Interviewer: The binder covers a patch of strands and loops on 2-phospho-L-lactate guanylyltransferase. It is an antibody Fv, numbered sequentially along each chain.

Target: MQATAYTYDPATRSGSVLLDDGTPLPFDAEAFDAGGLRLLRPGQRVRIETETETGTENGAETGTGAEGGRRRVTLVTLQTF

Starting design: VH: QVQLKESGPGLVAPSQSLSITCTVSGFSDDDYFDHWVRQPPGKGLEWLGMMFDDGTTFYNSALKSRLSISKDNSKSQVFLKMNSLQTDDTAMYYCASSESEELLTLLYWGQGTSVTVSS VL: DIVMTQSPSSLAMSVGQKVTMNCKSSQSLFLSNEKKNFLAWYQQKPGQSPKLLIYFASTRESGVPDRFIGSGSGTDFTLTISSVEAEDLADYFCQQIFQASLTFGGGTKVEIK

Structure prediction before any mutation:
Amino acid sequence: MQATAYTYDPATRSGSVLLDDGTPLPFDAEAFDAGGLRLLRPGQRVRIETETETGTENGAETGTGAEGGRRRVTLVTLQTF
Amino acid sequence: QVQLKESGPGLVAPSQSLSITCTVSGFSDDDYFDHWVRQPPGKGLEWLGMMFDDGTTFYNSALKSRLSISKDNSKSQVFLKMNSLQTDDTAMYYCASSESEELLTLLYWGQGTSVTVSS
Amino acid sequence: DIVMTQSPSSLAMSVGQKVTMNCKSSQSLFLSNEKKNFLAWYQQKPGQSPKLLIYFASTRESGVPDRFIGSGSGTDFTLTISSVEAEDLADYFCQQIFQASLTFGGGTKVEIK
């Protein structure tokens, strides 16, 4: 899926992307390194891959039913056309 | 030094469109992200939208259907268009820019241009 | 959208007094892999454009006096002016820069009596 680079820290090789609806997704060094980029600039269009994390705890106090899956970025790489 | 200056129509009739130009100077070829913010008289700040270097835009979700941000890189100009104006769109309109590669704070601000929507 | 709530809406202080104002977000502004809170504070003096004071909740922008102190984490943030000066007469706004829309708080008006 496509996203926009939002933040990037070259010391940690981690950051965040914005989805087209403005929702941020963080990425770690593993996801960045898998993409083969040397650096990432805020505003750059990228391709990301995600997976749904299993075992994510639910909402707590006001009830049950926090979504069971948070998206985890597994790849940040060049936009493919 | 970085300078931003808004230029707008001043007075606009209801149901018409607003067009405001932000002229940007003092930037080199660095990454700067352009934002628009408005402030109704005596009220707080409302973020309208932003545009990244590649032209990707994000808009205030409540106003998205009426907003368009565009730019002309050759003239260092950024444009705000807002359709279907009503009297509650009366505000000071600011352009602002971030300089930080790691941060989208509104570091540079224009002086604003006043827009009144009135019959 | 993330709702930003500032309190109080206004206050009046004498020169030399400590000013404290609060900003609360409807969800956490902490981005775990950055280990930072994506909150900024702005000052707007009468008749002027806003000016960035603080980013990442607690980092002062260059040229901002030491009396401006940002603190807090997650959903609860504070701007403190340790000893207010006459020139600090302004409206103060927080803004979340965690996600688009980049929403502002309603502001706190600081008056000098």
């Amino acid at each position: 899926m496509q996203a926009t680079a939002y933040t990037y820290d070259p010391a940690t090789r981690s950051g965040s992307v914005l989805l087209d609806d403005g929702t941020p997704l963080p990425f770690d060094a593993e996801a960045f390194d898998a993409g083969g980029l040397r650096l990432l600039r805020p505003g750059q269009r990228v391709r990301i891959e995600t997976e749904t994390e299993t075992g994510t705890e639910n909402g707590a106090e006001t009830g049950t039913g926090a979504e069971g899956g948070r998206r985890r970025v597994t790849l940040v790489t060049l936009q493919t056309f | 030094q970085v300078q931003l200056k808004e230029s707008g129509p001043g007075l606009v009739a209801p149901s018409q469109s607003l067009s405001i130009t932000c002229t940007v100077s003092g930037f080199s070829d660095d990454d700067y992200f352009d934002h628009w913010v408005r402030q109704p008289p005596g009220k707080g700040l409302e973020w309208l939208g932003m545009m990244f270097d590649d032209g990707t835009t994000f808009y205030n979700s409540a106003l998205k259907s009426r907003l368009s941000i565009s730019k002309d890189n050759s003239k260092s100009q950024v444009f705000l268009k807002m359709n279907s104006l009503q009297t509650d769109d009366t505000a000071m309109y600011y352009c602002a820019s971030s300089e930080s590669e790691e941060l989208l704070t509104l570091l540079y601000w224009g002086q604003g241009t006043s827009v009144t929507v009135s019959s | 959208d993330i709702v930003m709530t500032q309190s109080p809406s206004s206050l009046a202080m004498s020169v030399g007094q400590k000013v404290t104002m609060n900003c609360k977000s409807s969800q956490s502004l902490f981005l775990s892999n950055e280990k930072k809170n994506f909150l900024a504070w702005y000052q707007q003096k009468p008749g002027q454009s806003p000016k960035l004071l603080i980013y990442f909740a607690s980092t002062r922008e260059s040229g901002v006096p030491d009396r401006f102190i940002g603190s807090g984490s997650g959903t609860d943030f504070t701007l403190t002016i340790s000893s207010v000066e006459a020139e600090d007469l302004a409206d103060y706004f927080c803004q979340q820069i965690f996600q688009a829309s980049l929403t502002f708080g309603g502001g706190t008006k600081v008056e000098i009596k």

How are substitutions judged?

Designer: Each round modifies the best design so far and is compared with it. All structures and effects on binding are computed, not measured.

Interviewer: Round 1 makes light-chain F38Y, F98R and A100Y. The phenylalanines rest on target T7 and P24 respectively, and A100 hydrogen-bonds to target G22, backbone to backbone. Is the change favourable?

Designer: No, it is predicted to be strongly unfavourable. No reliable binding position emerges, so contacts cannot explain why.

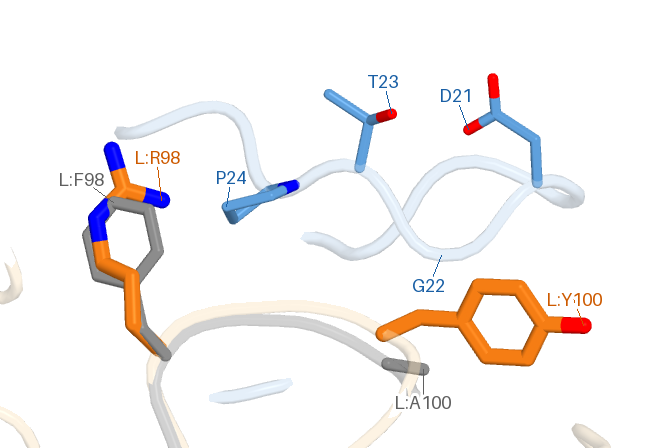
Light-chain A100Y and F98R, overlaid on the earlier pose near target G22 and P24, with old side chains gray, new ones orange and target residues blue. These views use one predicted model apiece and draw its polar contacts as dashes; the discussion ignores those that don't recur across predictions.

Interviewer: Round 2 makes heavy-chain D54A and L104Y with light-chain L31R and I97A. D54 grazes target G43 and R45, L104 and the I97 backbone meet target Y6, and L31 touches target P26. How well does it bind?

Designer: Far less well, by prediction. Its placement is uncertain, and no single substitution can be blamed.

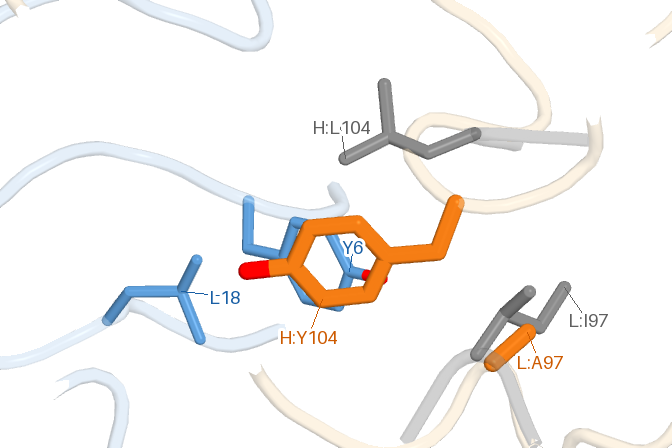
Heavy-chain L104Y and light-chain I97A, overlaid on the earlier pose near target Y6 and L18.

Interviewer: Round 3 makes light-chain L31M, N33S, E34D and A100L. L31 and N33 touch target P26. N33 hydrogen-bonds to the target's G15 and F27 backbone, E34 to its T7 and G15, and A100 to its G22. Is this a worse binder?

Designer: No, it is predicted to bind better, and all four carry forward. M31 reaches target S16 and P24, S33 keeps the G15 bond, and D34 keeps the T7 bond. L100 retains its backbone bond and adds contact with target L18. That hydrophobic pairing may help, though its share is not isolated.

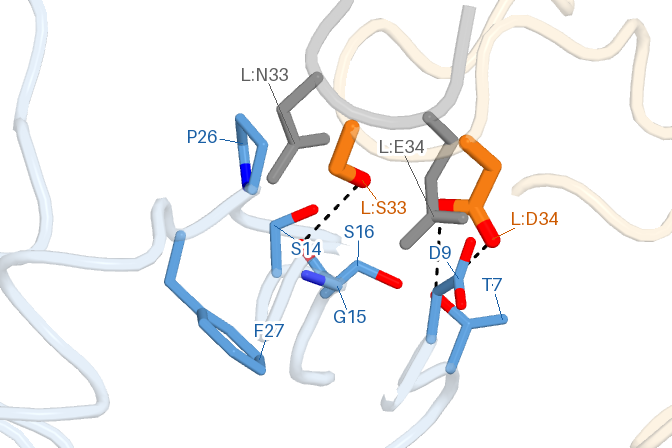
Light-chain N33S and E34D near target T7, G15 and P26.

Interviewer: Round 4 makes heavy-chain F58V with light-chain S33N and L100G. F58 covers target D20 and G22, S33 meets target G15 and P26, and L100 meets target L18 and G22. What's the verdict?

Designer: Unfavourable, with much weaker predicted binding. N33 regains the bond to target F27, but V58 loses target D20 and G100 loses target L18. The smaller side chains probably leave gaps.

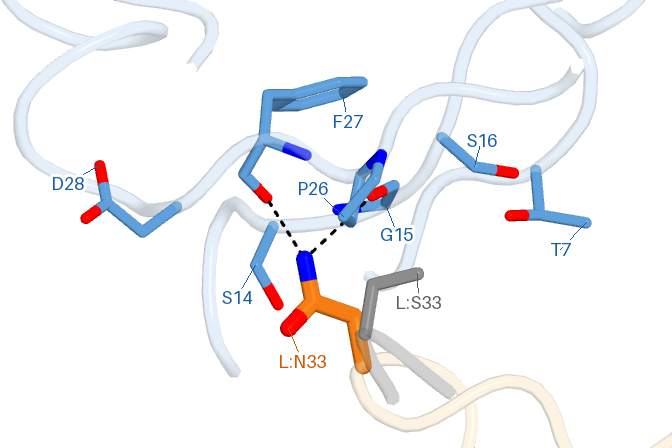
Light-chain S33N near target G15, P26 and F27.

Interviewer: Round 5 makes heavy-chain D53S with light-chain S33T and I97Y. D53 has no steady contact, S33 meets target G15 and P26, and the I97 backbone bonds to target Y6. Gain, loss or neutral?

Designer: A predicted gain, and all three are kept. The contacts are essentially unchanged, so they do not explain it.

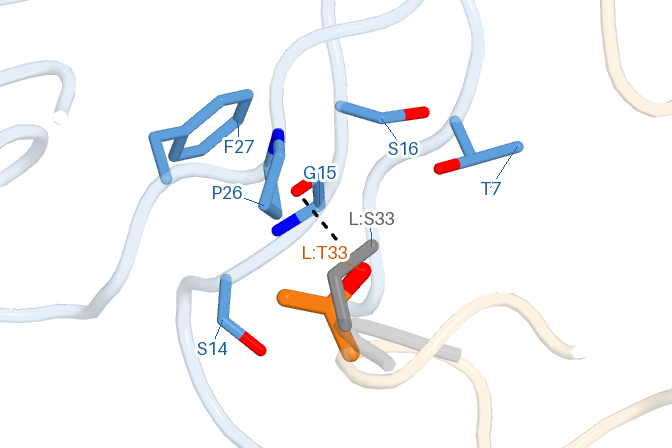
Light-chain S33T near target G15 and P26.

Interviewer: Round 6 makes heavy-chain F52Q and L104I with light-chain F98Y. F52 spans target T4, L18, P42 and G43, L104 touches target Y6, and F98 touches target P24. Is that favourable?

Designer: No, it is predicted to be unfavourable. I104 and Y98 keep their partners. Q52 hydrogen-bonds to the target's G43 backbone but gives up the rest, and heavy-chain L103 loses target Y6 and T7. A polar bond probably cannot replace the ring's broad coverage.

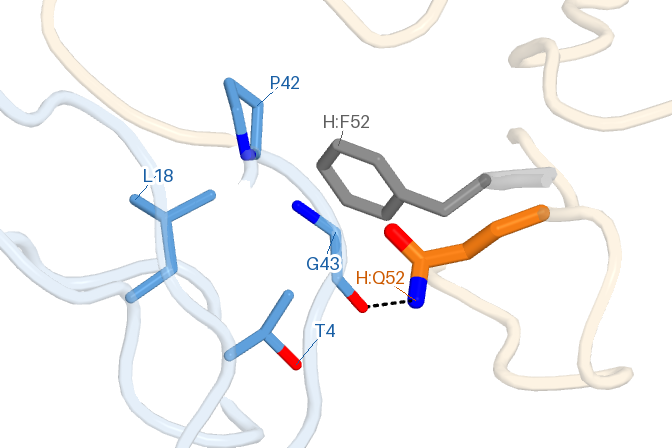
Heavy-chain F52Q near target T4, L18, P42 and G43.

Interviewer: Round 7 makes heavy-chain F58L and L104Y. F58 lies against target T4, D20 and G22, and L104 against target Y6. How does binding fare?

Designer: It is expected to be much weaker. Y104 adds a bond to the target's Y6 backbone, but L58 only brushes target L18, which heavy-chain F52 loses. As with valine, a flat ring seems hard to replace at heavy-chain 58.

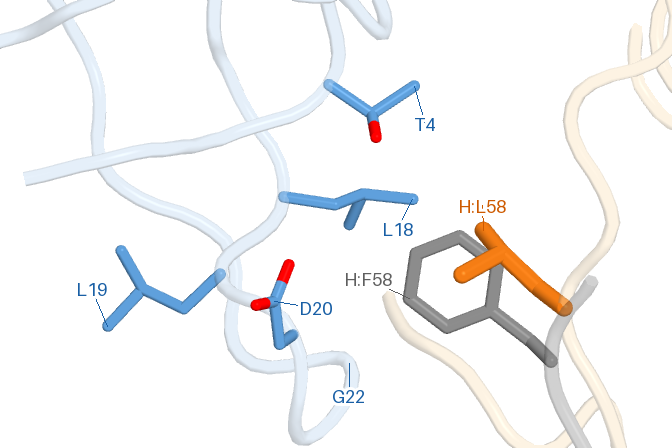
Heavy-chain F58L near target T4, L18, D20 and G22.

Interviewer: Round 8 makes light-chain T33N and L100E. T33 meets target G15 and P26, while L100 meets target L18 and G22. Does it bind worse?

Designer: Yes, far worse in prediction, with no dependable placement. A charge beside target L18 could be costly, but as in round 4, the asparagine's effect cannot be separated from losing the leucine.

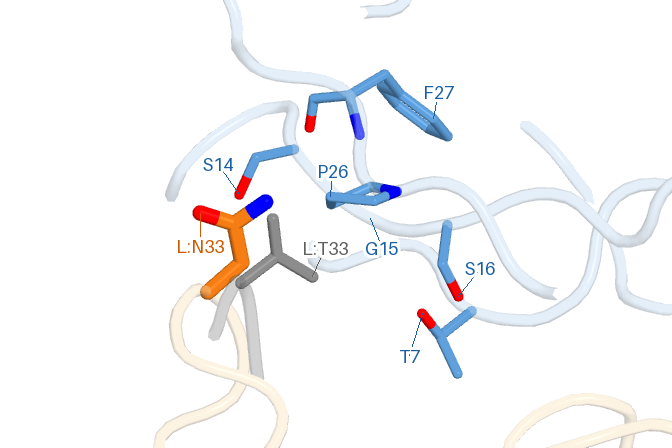
Light-chain T33N, overlaid on the earlier pose near target G15 and P26.

Interviewer: Round 9 makes heavy-chain T56D with light-chain M31S and Q99S. T56 touches target R45, M31 target S16 and P24, and Q99 also P24. Your verdict?

Designer: Unfavourable, with much weaker computed binding. The binder finds no trustworthy position. Two short serines may leave target P24 poorly covered, but that is conjecture.

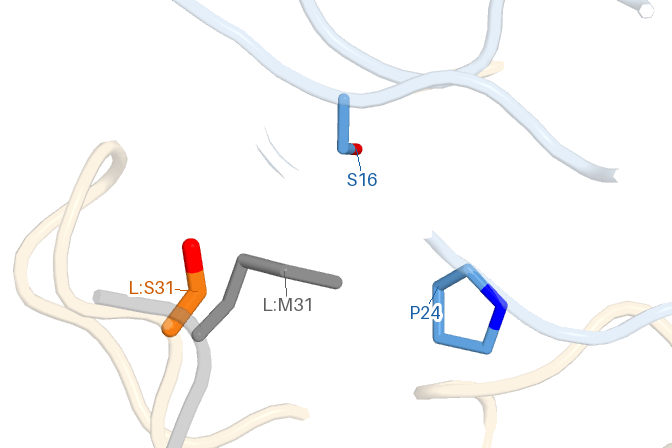
Light-chain M31S, overlaid on the earlier pose near target S16 and P24.

Interviewer: Round 10 makes heavy-chain L103I and light-chain Q99N. L103 rests on target Y6 and T7, and Q99 on target P24. How would you label it?

Designer: A large predicted loss. I103 has no steady contact, and N99 only skims target G22 and P24. Earlier branching in one and a shorter chain in the other probably cost reach.

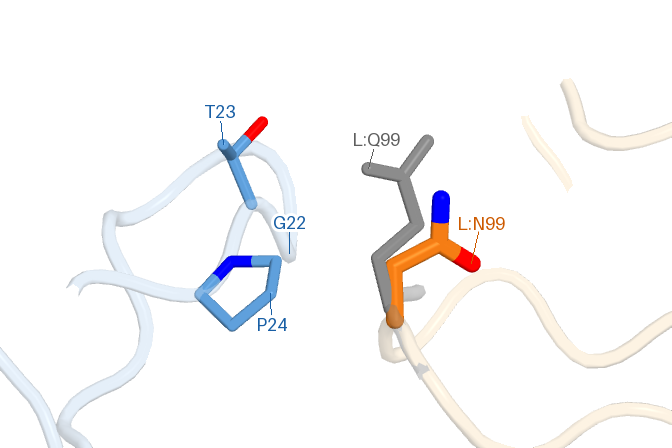
Light-chain Q99N near target G22, T23 and P24.

Interviewer: Round 11 makes heavy-chain D31F and L104D with light-chain D34H. D31 grazes target R41, L104 touches target Y6, and D34 hydrogen-bonds to target T7. Is this favourable?

Designer: No, the prediction is strongly unfavourable. F31 makes no steady contact, and H34 touches target T7 without the bond. D104 bonds to target Y6, but placing a charge against that ring may cost more than it returns.

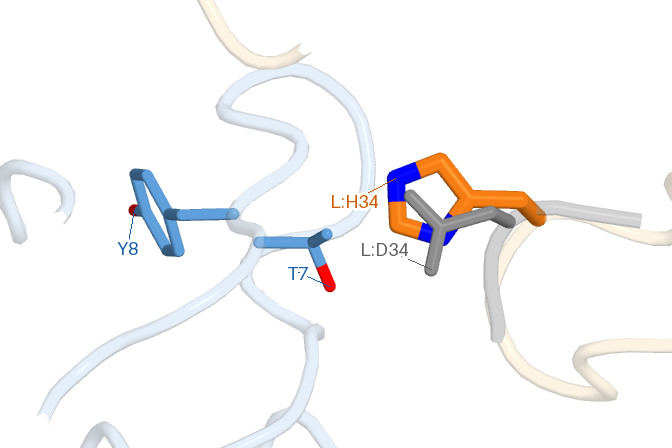
Light-chain D34H near target T7 and Y8.

Interviewer: Round 12 makes heavy-chain F52G and light-chain D34F. F52 spans target T4, L18, P42 and G43, and D34 bonds to target T7. How well does this one bind?

Designer: Much less well, according to the prediction. G52 loses all steady contact. F34 touches target T7 and G15 without bonding, and light-chain T33 loses G15. Both the missing ring and the lost hydrogen bonds plausibly contribute.

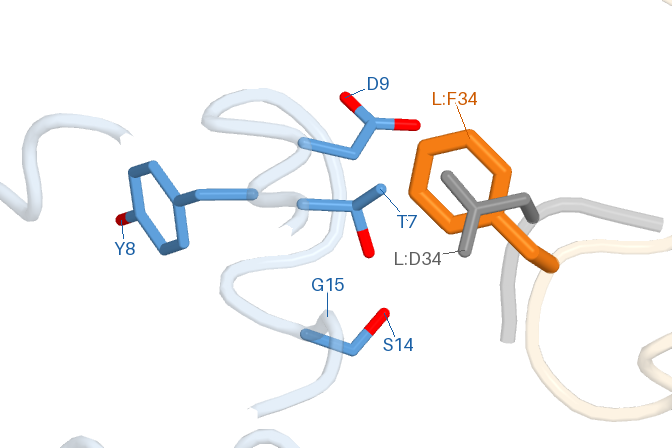
Light-chain D34F near target T7 and G15.

Interviewer: Round 13 makes heavy-chain D31E and F33V with light-chain F38Y. D31 brushes target R41, F33 rests on target P42, and F38 on target Y6 and T7. Is it a worse binder?

Designer: Yes, it is modelled as far worse. The binder shifts, E31 and V33 have no steady partners, and Y38 meets target R38 instead. Losing the ring against the proline, or adding a hydroxyl, may unsettle the fit.

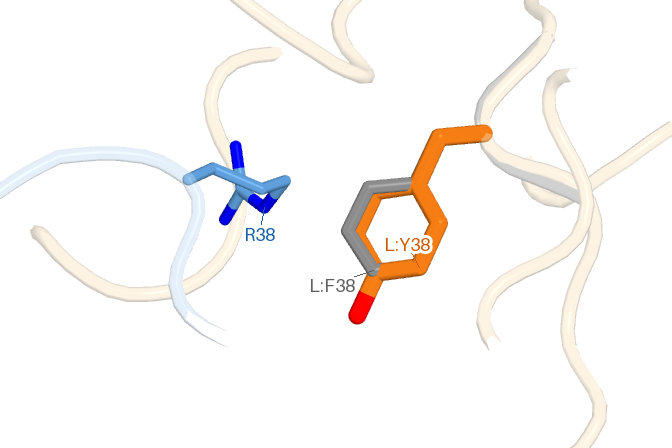
Light-chain F38Y near target R38, with the old binder overlaid on the new pose.

Interviewer: Round 14 makes heavy-chain F33Y and L103Y with light-chain Y97H and Q99H. F33 touches target P42, L103 target Y6 and T7, and Q99 target P24, while the Y97 backbone bonds to target Y6. What's the verdict?

Designer: Unfavourable, with weaker predicted binding. Both new tyrosines keep their partners, H97 adds a bond to target Y6, and H99 also reaches target G22 and T23. Light-chain M31 loses target S16, but the contacts do not really explain the decline.

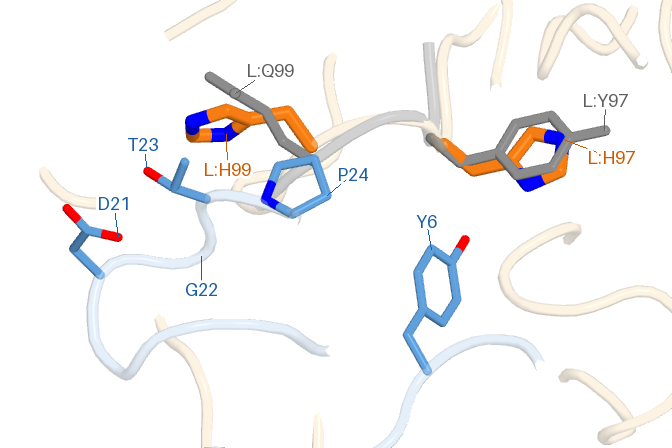
Light-chain Q99H and Y97H near target Y6, T23 and P24.

Interviewer: Round 15 makes heavy-chain D54T and T105A. D54 grazes target G43 and R45, and T105 has no steady contact. Gain, loss or neutral?

Designer: A predicted gain, and both are kept. A105 still has no steady partner, but T54 and heavy-chain T56 now hydrogen-bond to the target's G43 backbone, and heavy-chain S53 bonds to target R41. Threonine's hydroxyl may seat this loop better, although an indirect effect of A105 remains possible.

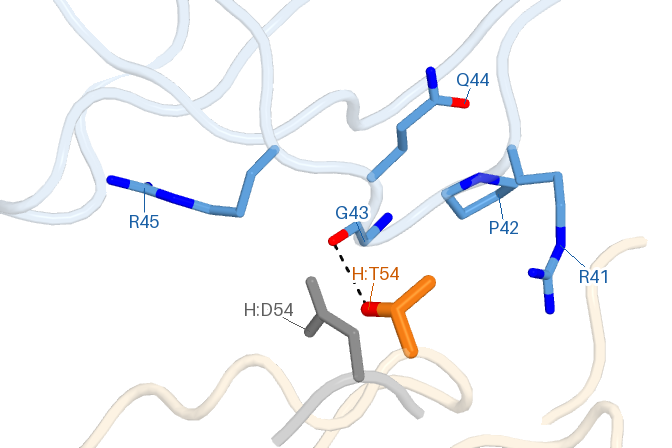
Heavy-chain D54T near target R41, G43 and R45.

Interviewer: Which design is best overall?

Designer: The one from round 15, predicted to bind far better than the start, with a confidently modelled interface. It carries heavy-chain D53S, D54T and T105A, and light-chain L31M, N33T, E34D, I97Y and A100L.

Final design: VH: QVQLKESGPGLVAPSQSLSITCTVSGFSDDDYFDHWVRQPPGKGLEWLGMMFSTGTTFYNSALKSRLSISKDNSKSQVFLKMNSLQTDDTAMYYCASSESEELLALLYWGQGTSVTVSS VL: DIVMTQSPSSLAMSVGQKVTMNCKSSQSLFMSTDKKNFLAWYQQKPGQSPKLLIYFASTRESGVPDRFIGSGSGTDFTLTISSVEAEDLADYFCQQYFQLSLTFGGGTKVEIK

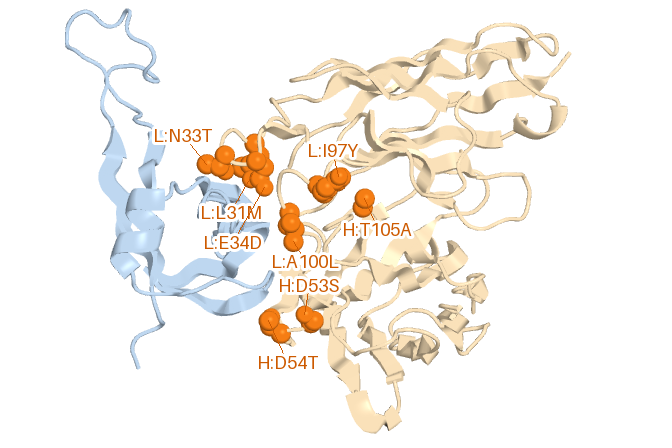
The final complex, with the target pale blue, the binder pale orange and side chains that differ from the start as orange spheres.

Interviewer: What does this target want from a binder?

Designer: The predictions favour broad hydrophobic cover. That means phenylalanines at heavy-chain 52 and 58 around target T4 and L18, with leucine at light-chain 100 also meeting L18, and a ring at heavy-chain 33 against target P42. Target Y6 and T7 suit leucines at heavy-chain 103 and 104 and phenylalanine at light-chain 38. Target P24 suits long or aromatic side chains, here light-chain M31, F98 and Q99.

Short polar residues complete the fit: heavy-chain D31 and S53 for target R41, heavy-chain T54 and T56 for the target's G43 backbone, and light-chain T33 and D34 for target G15 and T7. Light-chain 97 and 100 bond through their backbones to target Y6 and G22.

The predictions argue against shrinking the rings, putting charges at the hydrophobic contacts, or placing a ring at light-chain 34. Since substitutions always come in groups, these preferences are inferences.